The target is the solute-binding protein family 3/N-terminal domain-containing protein from Lactobacillus.

Target sequence: MTSQRKKKVAFSRSYLRNRQVLVVKKSSGIKSFDQMKGQAIGAQSGSTAQIWLDGSQKVIKPKSKVLYDTIPSAFLDLNAGRIKGILLDENYAEYYIKHEADSKSYQVILNKEVPEDLFAVGMRKSDKNLKKKINQALAELQANGTLAKINQKWFGQKSNYLGKVD

Starting minibinder sequence: MATLEFDDGDGPQIKAVRFPAGAPLTPENARVSRTVRVESDEDEEVRRIAEALVDAAFADVAKGVRFQ

Structure prediction before any mutation:
Amino acid sequence: MTSQRKKKVAFSRSYLRNRQVLVVKKSSGIKSFDQMKGQAIGAQSGSTAQIWLDGSQKVIKPKSKVLYDTIPSAFLDLNAGRIKGILLDENYAEYYIKHEADSKSYQVILNKEVPEDLFAVGMRKSDKNLKKKINQALAELQANGTLAKINQKWFGQKSNYLGKVD
Amino acid sequence: MATLEFDDGDGPQIKAVRFPAGAPLTPENARVSRTVRVESDEDEEVRRIAEALVDAAFADVAKGVRFQ
């Protein structure tokens, strides 16, 4: 796509950011992404976490990646010590950990160099009135609590991502 | 691979897009999940569409939906 094609498309403000976090057992002593060097890391098959791990990133260098169909399966292996960390969506990690009986045994580790998936609405650049109305609608969803209800519906917690990307 | 394009149908077209982690926010990096034709630009209809697209995006994240 040429730079001229880029000028024909407009995007709304972001309404969802989704970053990857590393979940470990506190007992592991792991406190950073680089301490996963030489360790087994879990991820869900087909997830953003797998795609990022398979890419050219130099932030985390595990010995092996174990792929799971479901995140609960990854947590079972984490608890058993078969993997030392799980890379997954922050919103899902916090929801799952909050509802586990032994939630205090986990450590969620962030890294500022992990990029975020961003969600937006695309439209023709010439549709300026529609872009304005979509941005207003997104702001209203955040302000009136609808975004929080949607976050609760899918994740059981509030999301703070709307309006953080300009 | 889907291309970020808009046709000249019976009203404006909008697309729910996801930018992969680390990708610049450009049309080339936008991955389309849904396409909607806006039949009315009234505020209530636009709000309804925006809410539906937001709900669907949260569902995609909850289900771990792959790009394309």

All structures and binding outcomes described here are computational predictions, not measurements.

## Candidate 1

With isoleucine in place of Glu5 and glutamate in place of Asp43, the binder's predicted affinity matches that of the starting design, which remains the reference, the best design so far. Ile5 makes no lasting contact. Glu43 touches target Lys133 without the former salt bridge, so conserving a charge need not conserve its pairing.

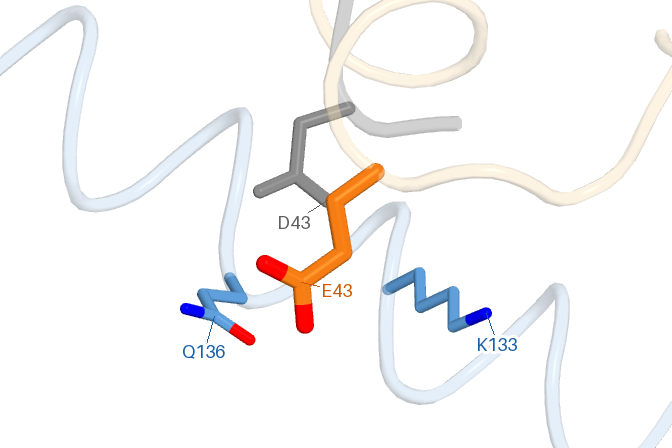
Glutamate (orange) in place of binder Asp43 (gray), with target Lys133 and Gln136 (blue). These views use one predicted model apiece and draw its polar contacts as dashes; a bond that most other predictions lack is treated as absent in the text.

## Candidate 2

Arginine in place of Asp7 and tyrosine in place of Phe67 leave the modelled interaction about the same. Position 7 trades a backbone hydrogen bond to target Arg124 for contact with target Gln4, while Tyr67 reaches target Phe119. These changes may offset each other, and neither edit is kept.

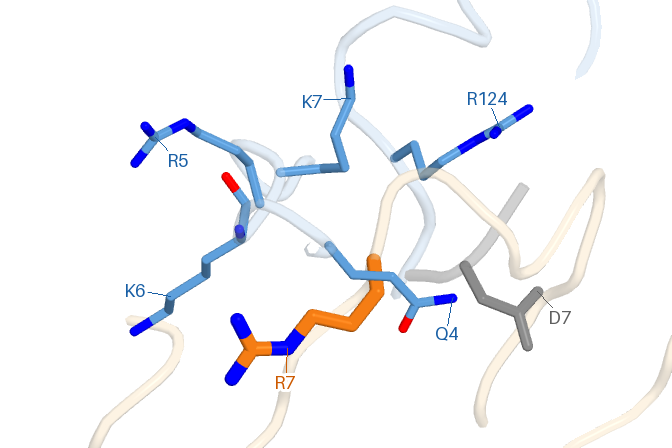
Arginine in place of binder Asp7, with target Gln4 and Arg124.

## Candidate 3

Aspartate in place of Thr26 and asparagine in place of Phe58 bring no clear change in predicted affinity, so the reference stands. Asp26 forms a salt bridge with target Lys6. The smaller Asn58 loses target Leu16 and Leu147 but hydrogen-bonds to target Asn151, suggesting that polar gains compensate for lost hydrophobic packing.

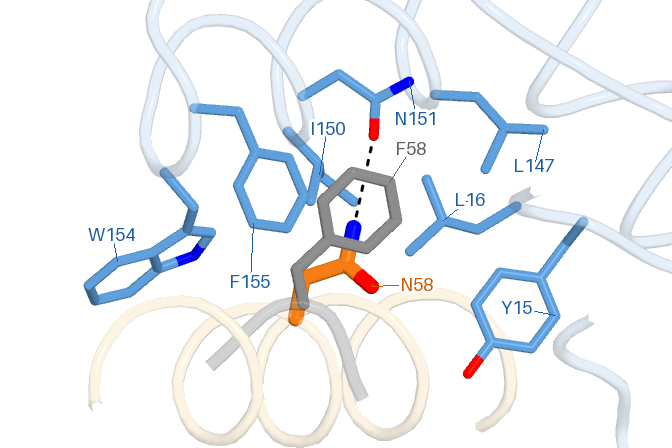
Asparagine in place of binder Phe58, with target Leu16, Leu147, Asn151 and Trp154.

## Candidate 4

A candidate with tyrosine in place of Thr26 and asparagine in place of Val61 ties with the reference in silico and is set aside. Tyr26 only grazes target Phe11, as threonine does, and Asn61 preserves valine's contacts with target Phe119 and Phe155.

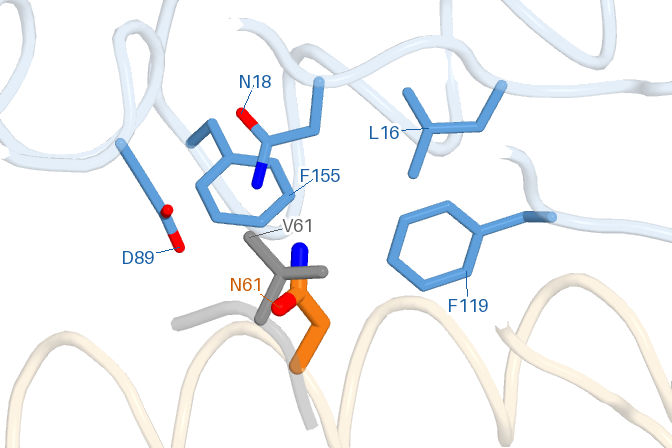
Asparagine in place of binder Val61, with target Phe119 and Phe155.

## Candidate 5

With aspartate in place of Ala21 and leucine in place of Ala50, predicted affinity holds level, and neither edit is retained. Leu50 settles against target Ile134, Ala137, Leu138 and Leu141, a hydrophobic patch that alanine hardly reaches. Losses may cancel this gain: position 21 leaves target Glu116, and binder Val46 leaves target Ile134.

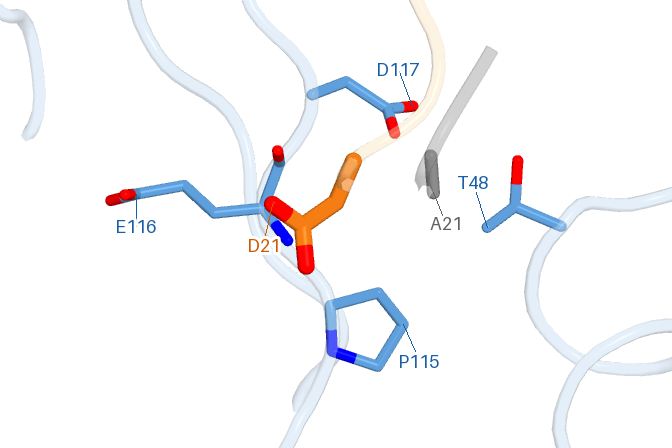
Aspartate in place of binder Ala21, with target Pro115, Glu116 and Asp117.

## Candidate 6

Valine in place of Leu25 and glutamine in place of Lys63 make little difference to the modelled interaction. Position 25 exchanges one hydrophobic partner, target Leu118, for another, target Phe11, while Gln63 merely brushes target Trp154. The reference is unchanged.

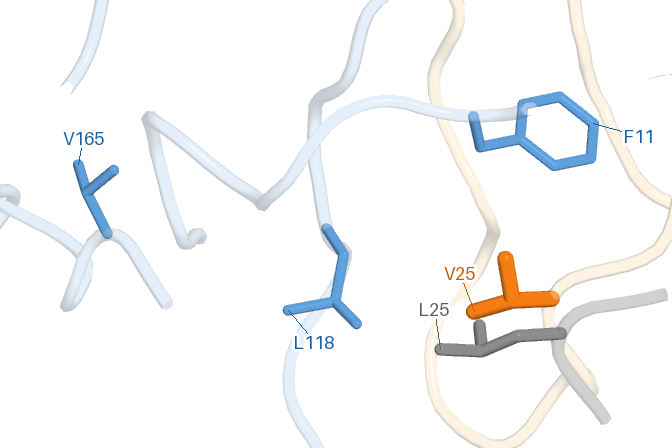
Valine in place of binder Leu25, with target Phe11 and Leu118.

## Candidate 7

Tyrosine in place of both Pro27 and Phe58 performs like the reference in silico, and both edits are dropped. Tyr58 keeps phenylalanine's contacts and adds a hydrogen bond to the backbone of target Tyr15. Tyr27 gives up target Phe11 for Lys6, and binder Arg18 loses its hydrogen bond to target Thr48, possibly balancing the gain.

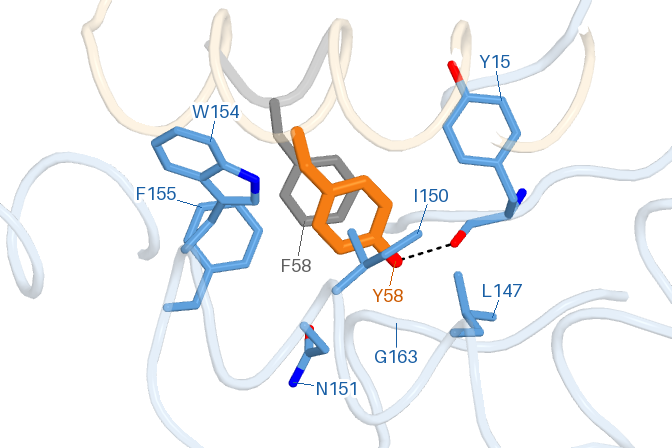
Tyrosine in place of binder Phe58, with target Tyr15, Asn151, Trp154 and Phe155.

## Candidate 8

With phenylalanine in place of Leu4 and arginine in place of Glu51, predicted affinity is essentially unchanged, and the reference stays. Phe4 retains target Val9 and Phe11 and adds Gly122. Despite its reversed charge, Arg51 still lies against target Leu141 and Thr146, probably through the aliphatic part of its side chain.

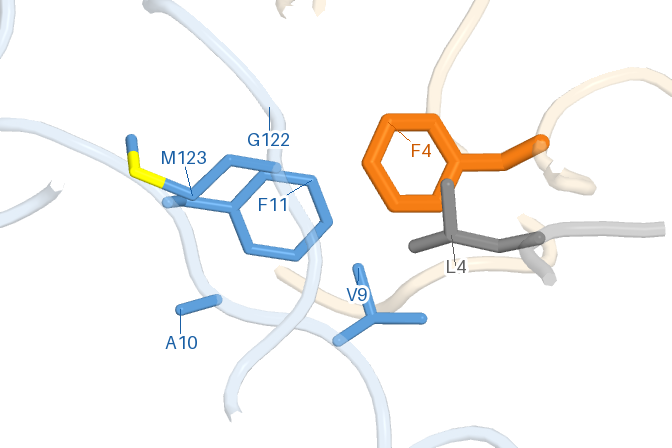
Phenylalanine in place of binder Leu4, with target Val9, Phe11 and Gly122.

## Candidate 9

Tryptophan in place of Phe19 and glycine in place of Asp41 give a modelled interaction of similar strength and are not adopted. The larger ring adds contact with target Ala120. The backbone hydrogen bonds from position 19 to target Leu118 and from position 41 to target Lys133 persist, which may explain the tolerance.

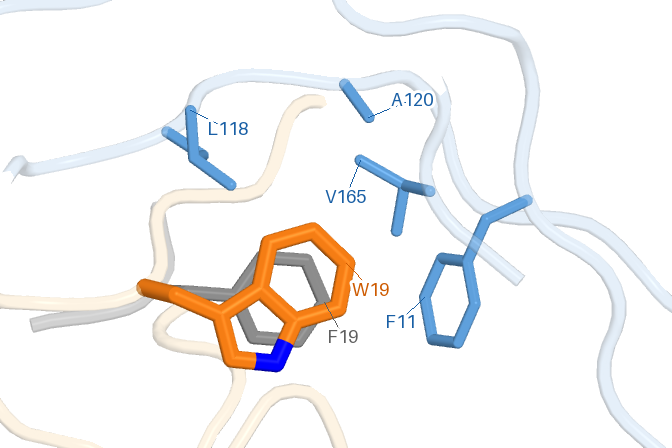
Tryptophan in place of binder Phe19, with target Phe11, Leu118 and Ala120.

## Candidate 10

Leucine in place of Ile14 and proline in place of Gly22 leave predicted affinity steady, so the starting design remains the reference. Leu14 loses target Ile134 but maintains hydrophobic contact with target Val121 and Leu130. Position 22 has little contact either way.

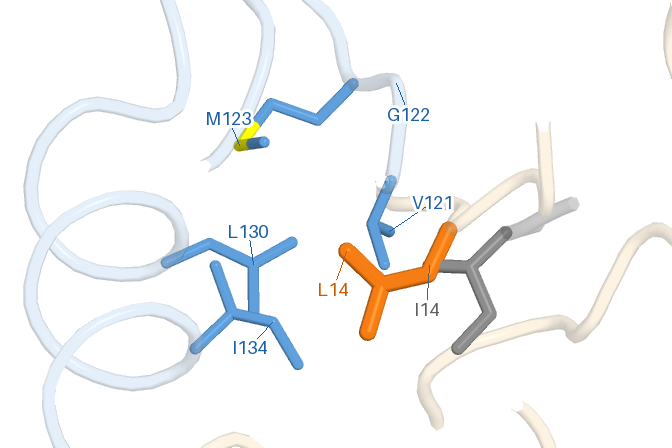
Leucine in place of binder Ile14, with target Val121, Leu130 and Ile134.

## Candidate 11

With arginine in place of Glu51 and histidine in place of Phe58, the modelled interaction gets stronger, and this candidate becomes the reference. Arg51 keeps the same partners. His58 loses target Leu147, gains Tyr15 and hydrogen-bonds to Asn151, while staying against target Leu16, Ile150, Trp154 and Phe155.

Histidine plausibly combines phenylalanine's ring packing with the polar bond seen for asparagine. Arg51 also appears in candidate 8 without a gain, which points toward His58, but neither edit is tested alone.

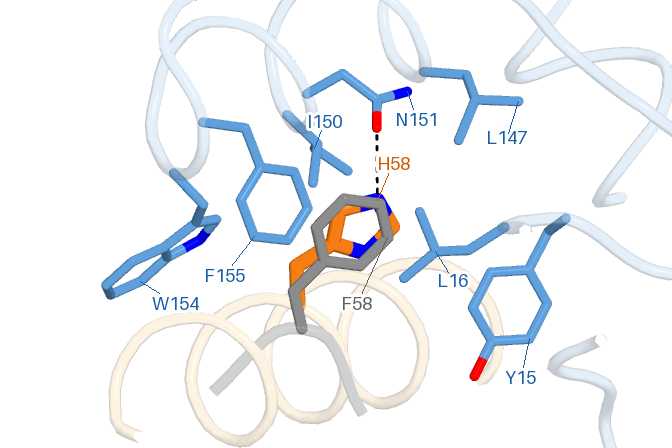
Histidine in place of binder Phe58, with target Tyr15, Asn151, Trp154 and Phe155.

## Candidate 12

Given valine in place of Leu53 and histidine in place of Lys63, the binder outperforms the new reference in silico, and both edits are carried forward. The shorter Val53 largely withdraws from target Val121. His63 touches target Trp154, as lysine does in the reference, and binder Pro20 gains target Ile51. A ring may suit Trp154 better than a flexible chain, but the contacts do not clearly explain the improvement.

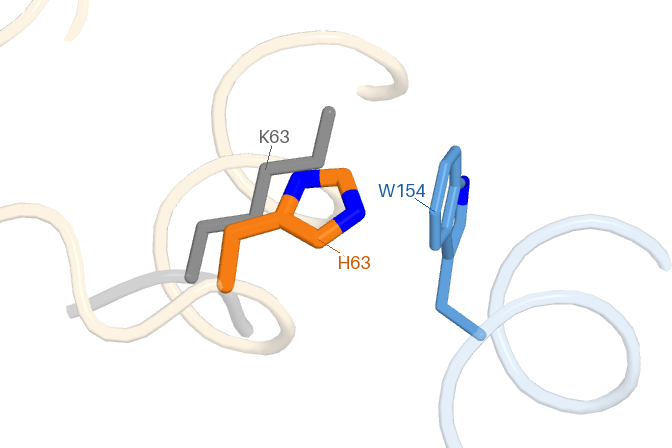
Histidine in place of binder Lys63, with target Trp154.

## Candidate 13

Glutamine in place of Lys15 and glutamate in place of Asp43 produce no appreciable shift in predicted affinity, leaving candidate 12 as the reference. Position 15 still bonds to target Gly122 backbone to backbone, which requires no particular side chain. Glu43 again lacks the salt bridge to target Lys133, suggesting that this pairing is dispensable.

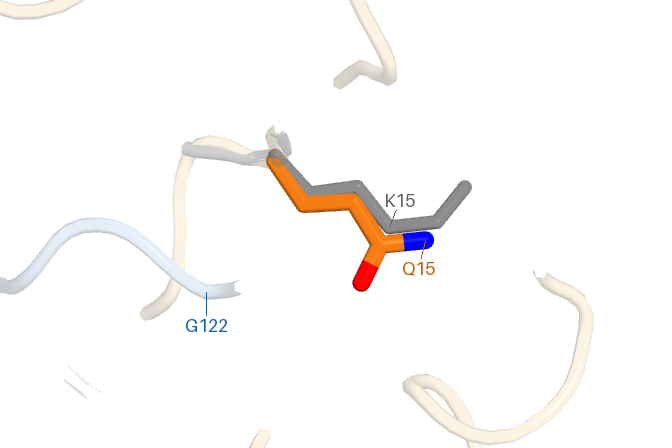
Glutamine in place of binder Lys15, with target Gly122.

## Candidate 14

With phenylalanine in place of Ile14 and alanine in place of Val61, predicted affinity falls, and the edits are discarded. Phe14 adds target Met123 and Leu130, but the small Ala61 no longer reaches target Phe155. Binder Arg18 and Arg66 also lose their hydrogen bonds to target Thr48 and Ser45, respectively. Either reduced packing at position 61 or extra bulk at position 14 could be responsible.

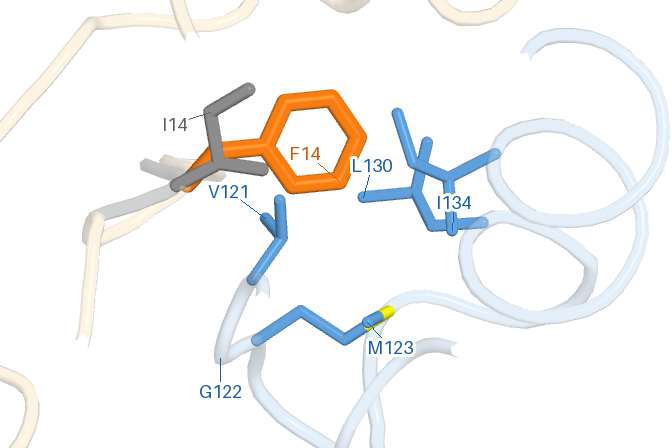
Phenylalanine in place of binder Ile14, with target Val121, Met123, Leu130 and Ile134.

## Candidate 15

A candidate with asparagine in place of Gly11 and tyrosine in place of Phe67 underperforms in silico and is not kept. Position 11 loses its faint contact with target Arg124, and position 67 draws back from target Phe119. Tyr67 is tolerated in candidate 2, so the loss of glycine's flexibility in the loop may matter, although the two backgrounds differ.

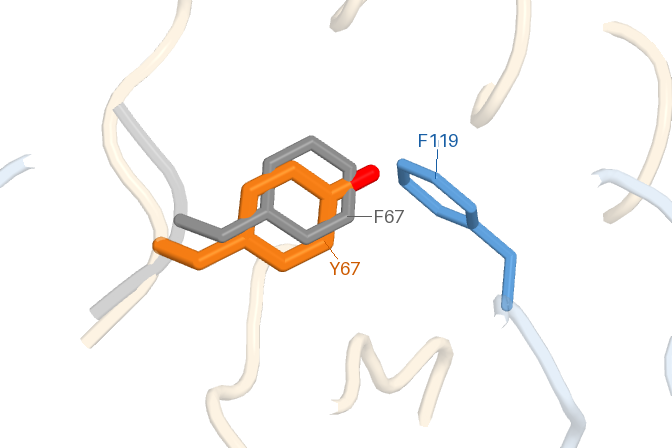
Tyrosine in place of binder Phe67, with target Phe119.

## Candidate 16

Tyrosine in place of Phe6 and phenylalanine in place of Asp43 leave the modelled interaction about as strong as before, and the reference holds. Tyr6 hydrogen-bonds to the backbone of target Gly122 and Met123. Phe43 gives up the salt bridge and lies along target Lys133, Gln136, Ala137 and Glu140. The new contacts may only repay the cost of shielding polar groups from water.

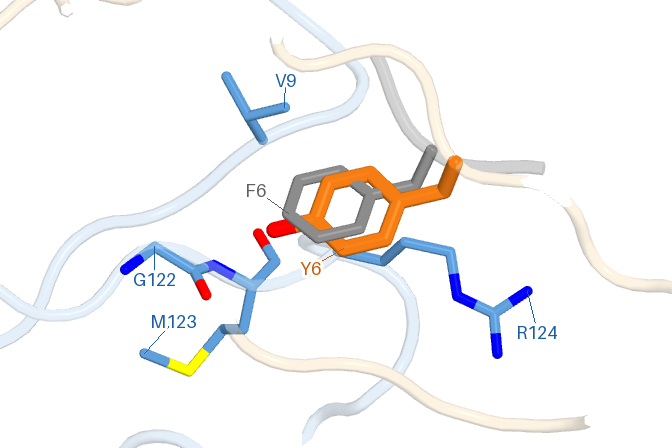
Tyrosine in place of binder Phe6, with target Val9, Gly122, Met123 and Arg124.

## Candidate 17

With isoleucine in place of Asp55 and serine in place of Ala62, the modelled interaction gets weaker, and both edits are rejected. Ile55 touches target Ile150 but cannot reproduce aspartate's salt bridge to target Lys153 or hydrogen bond to Trp154. Ser62 only skims that tryptophan, against which alanine rests. The lost polar bonds are a likely cause, though the edits are not separated.

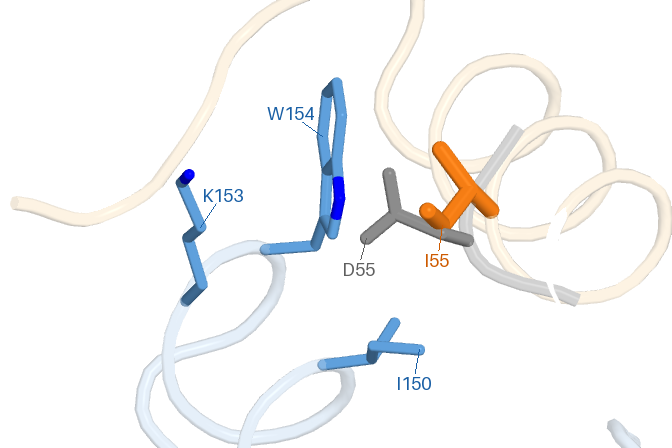
Isoleucine in place of binder Asp55, with target Ile150, Lys153 and Trp154.

## Final design

Candidate 12 is the best overall, with predicted affinity far above that of the starting design and a confidently modelled interface. It carries Arg51, Val53, His58 and His63.

Final sequence: MATLEFDDGDGPQIKAVRFPAGAPLTPENARVSRTVRVESDEDEEVRRIARAVVDAAHADVAHGVRFQ

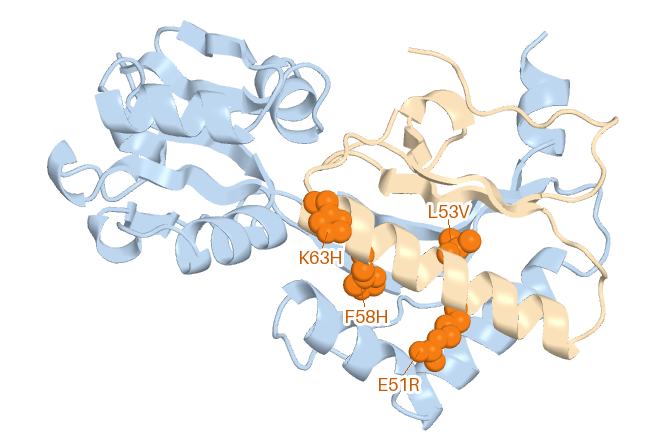
The final complex, with the target pale blue, the binder pale orange and side chains that differ from the start as orange spheres.

The predictions favor a binder that presents both a strand and a helix. The strand pairs through the backbone of positions 15, 17 and 19 with target Gly122, Ala120 and Leu118, while binder Arg18 forms salt bridges with target Asp89 and Asp117. Hydrophobic side chains at binder positions 4, 6, 17 and 19 cover the patch around target Val9 and Phe11, and an aliphatic residue at 14 meets target Val121.

On the helix, the favored arrangement surrounds target Trp154. It has aspartate at 55 to pair with target Lys153, a ring at 58 that can hydrogen-bond to target Asn151, enough bulk at 61 to reach target Phe155, and alanine at 62. His58 is favored together with Arg51, and His63 together with Val53. Binder position 43 tolerates varied side chains.

The predictions disfavor three pairs of binder residues: Phe14 with Ala61, Asn11 with Tyr67, and Ile55 with Ser62. Larger side chains at 4, 19 and 50 add contacts without a predicted gain in the combinations tried.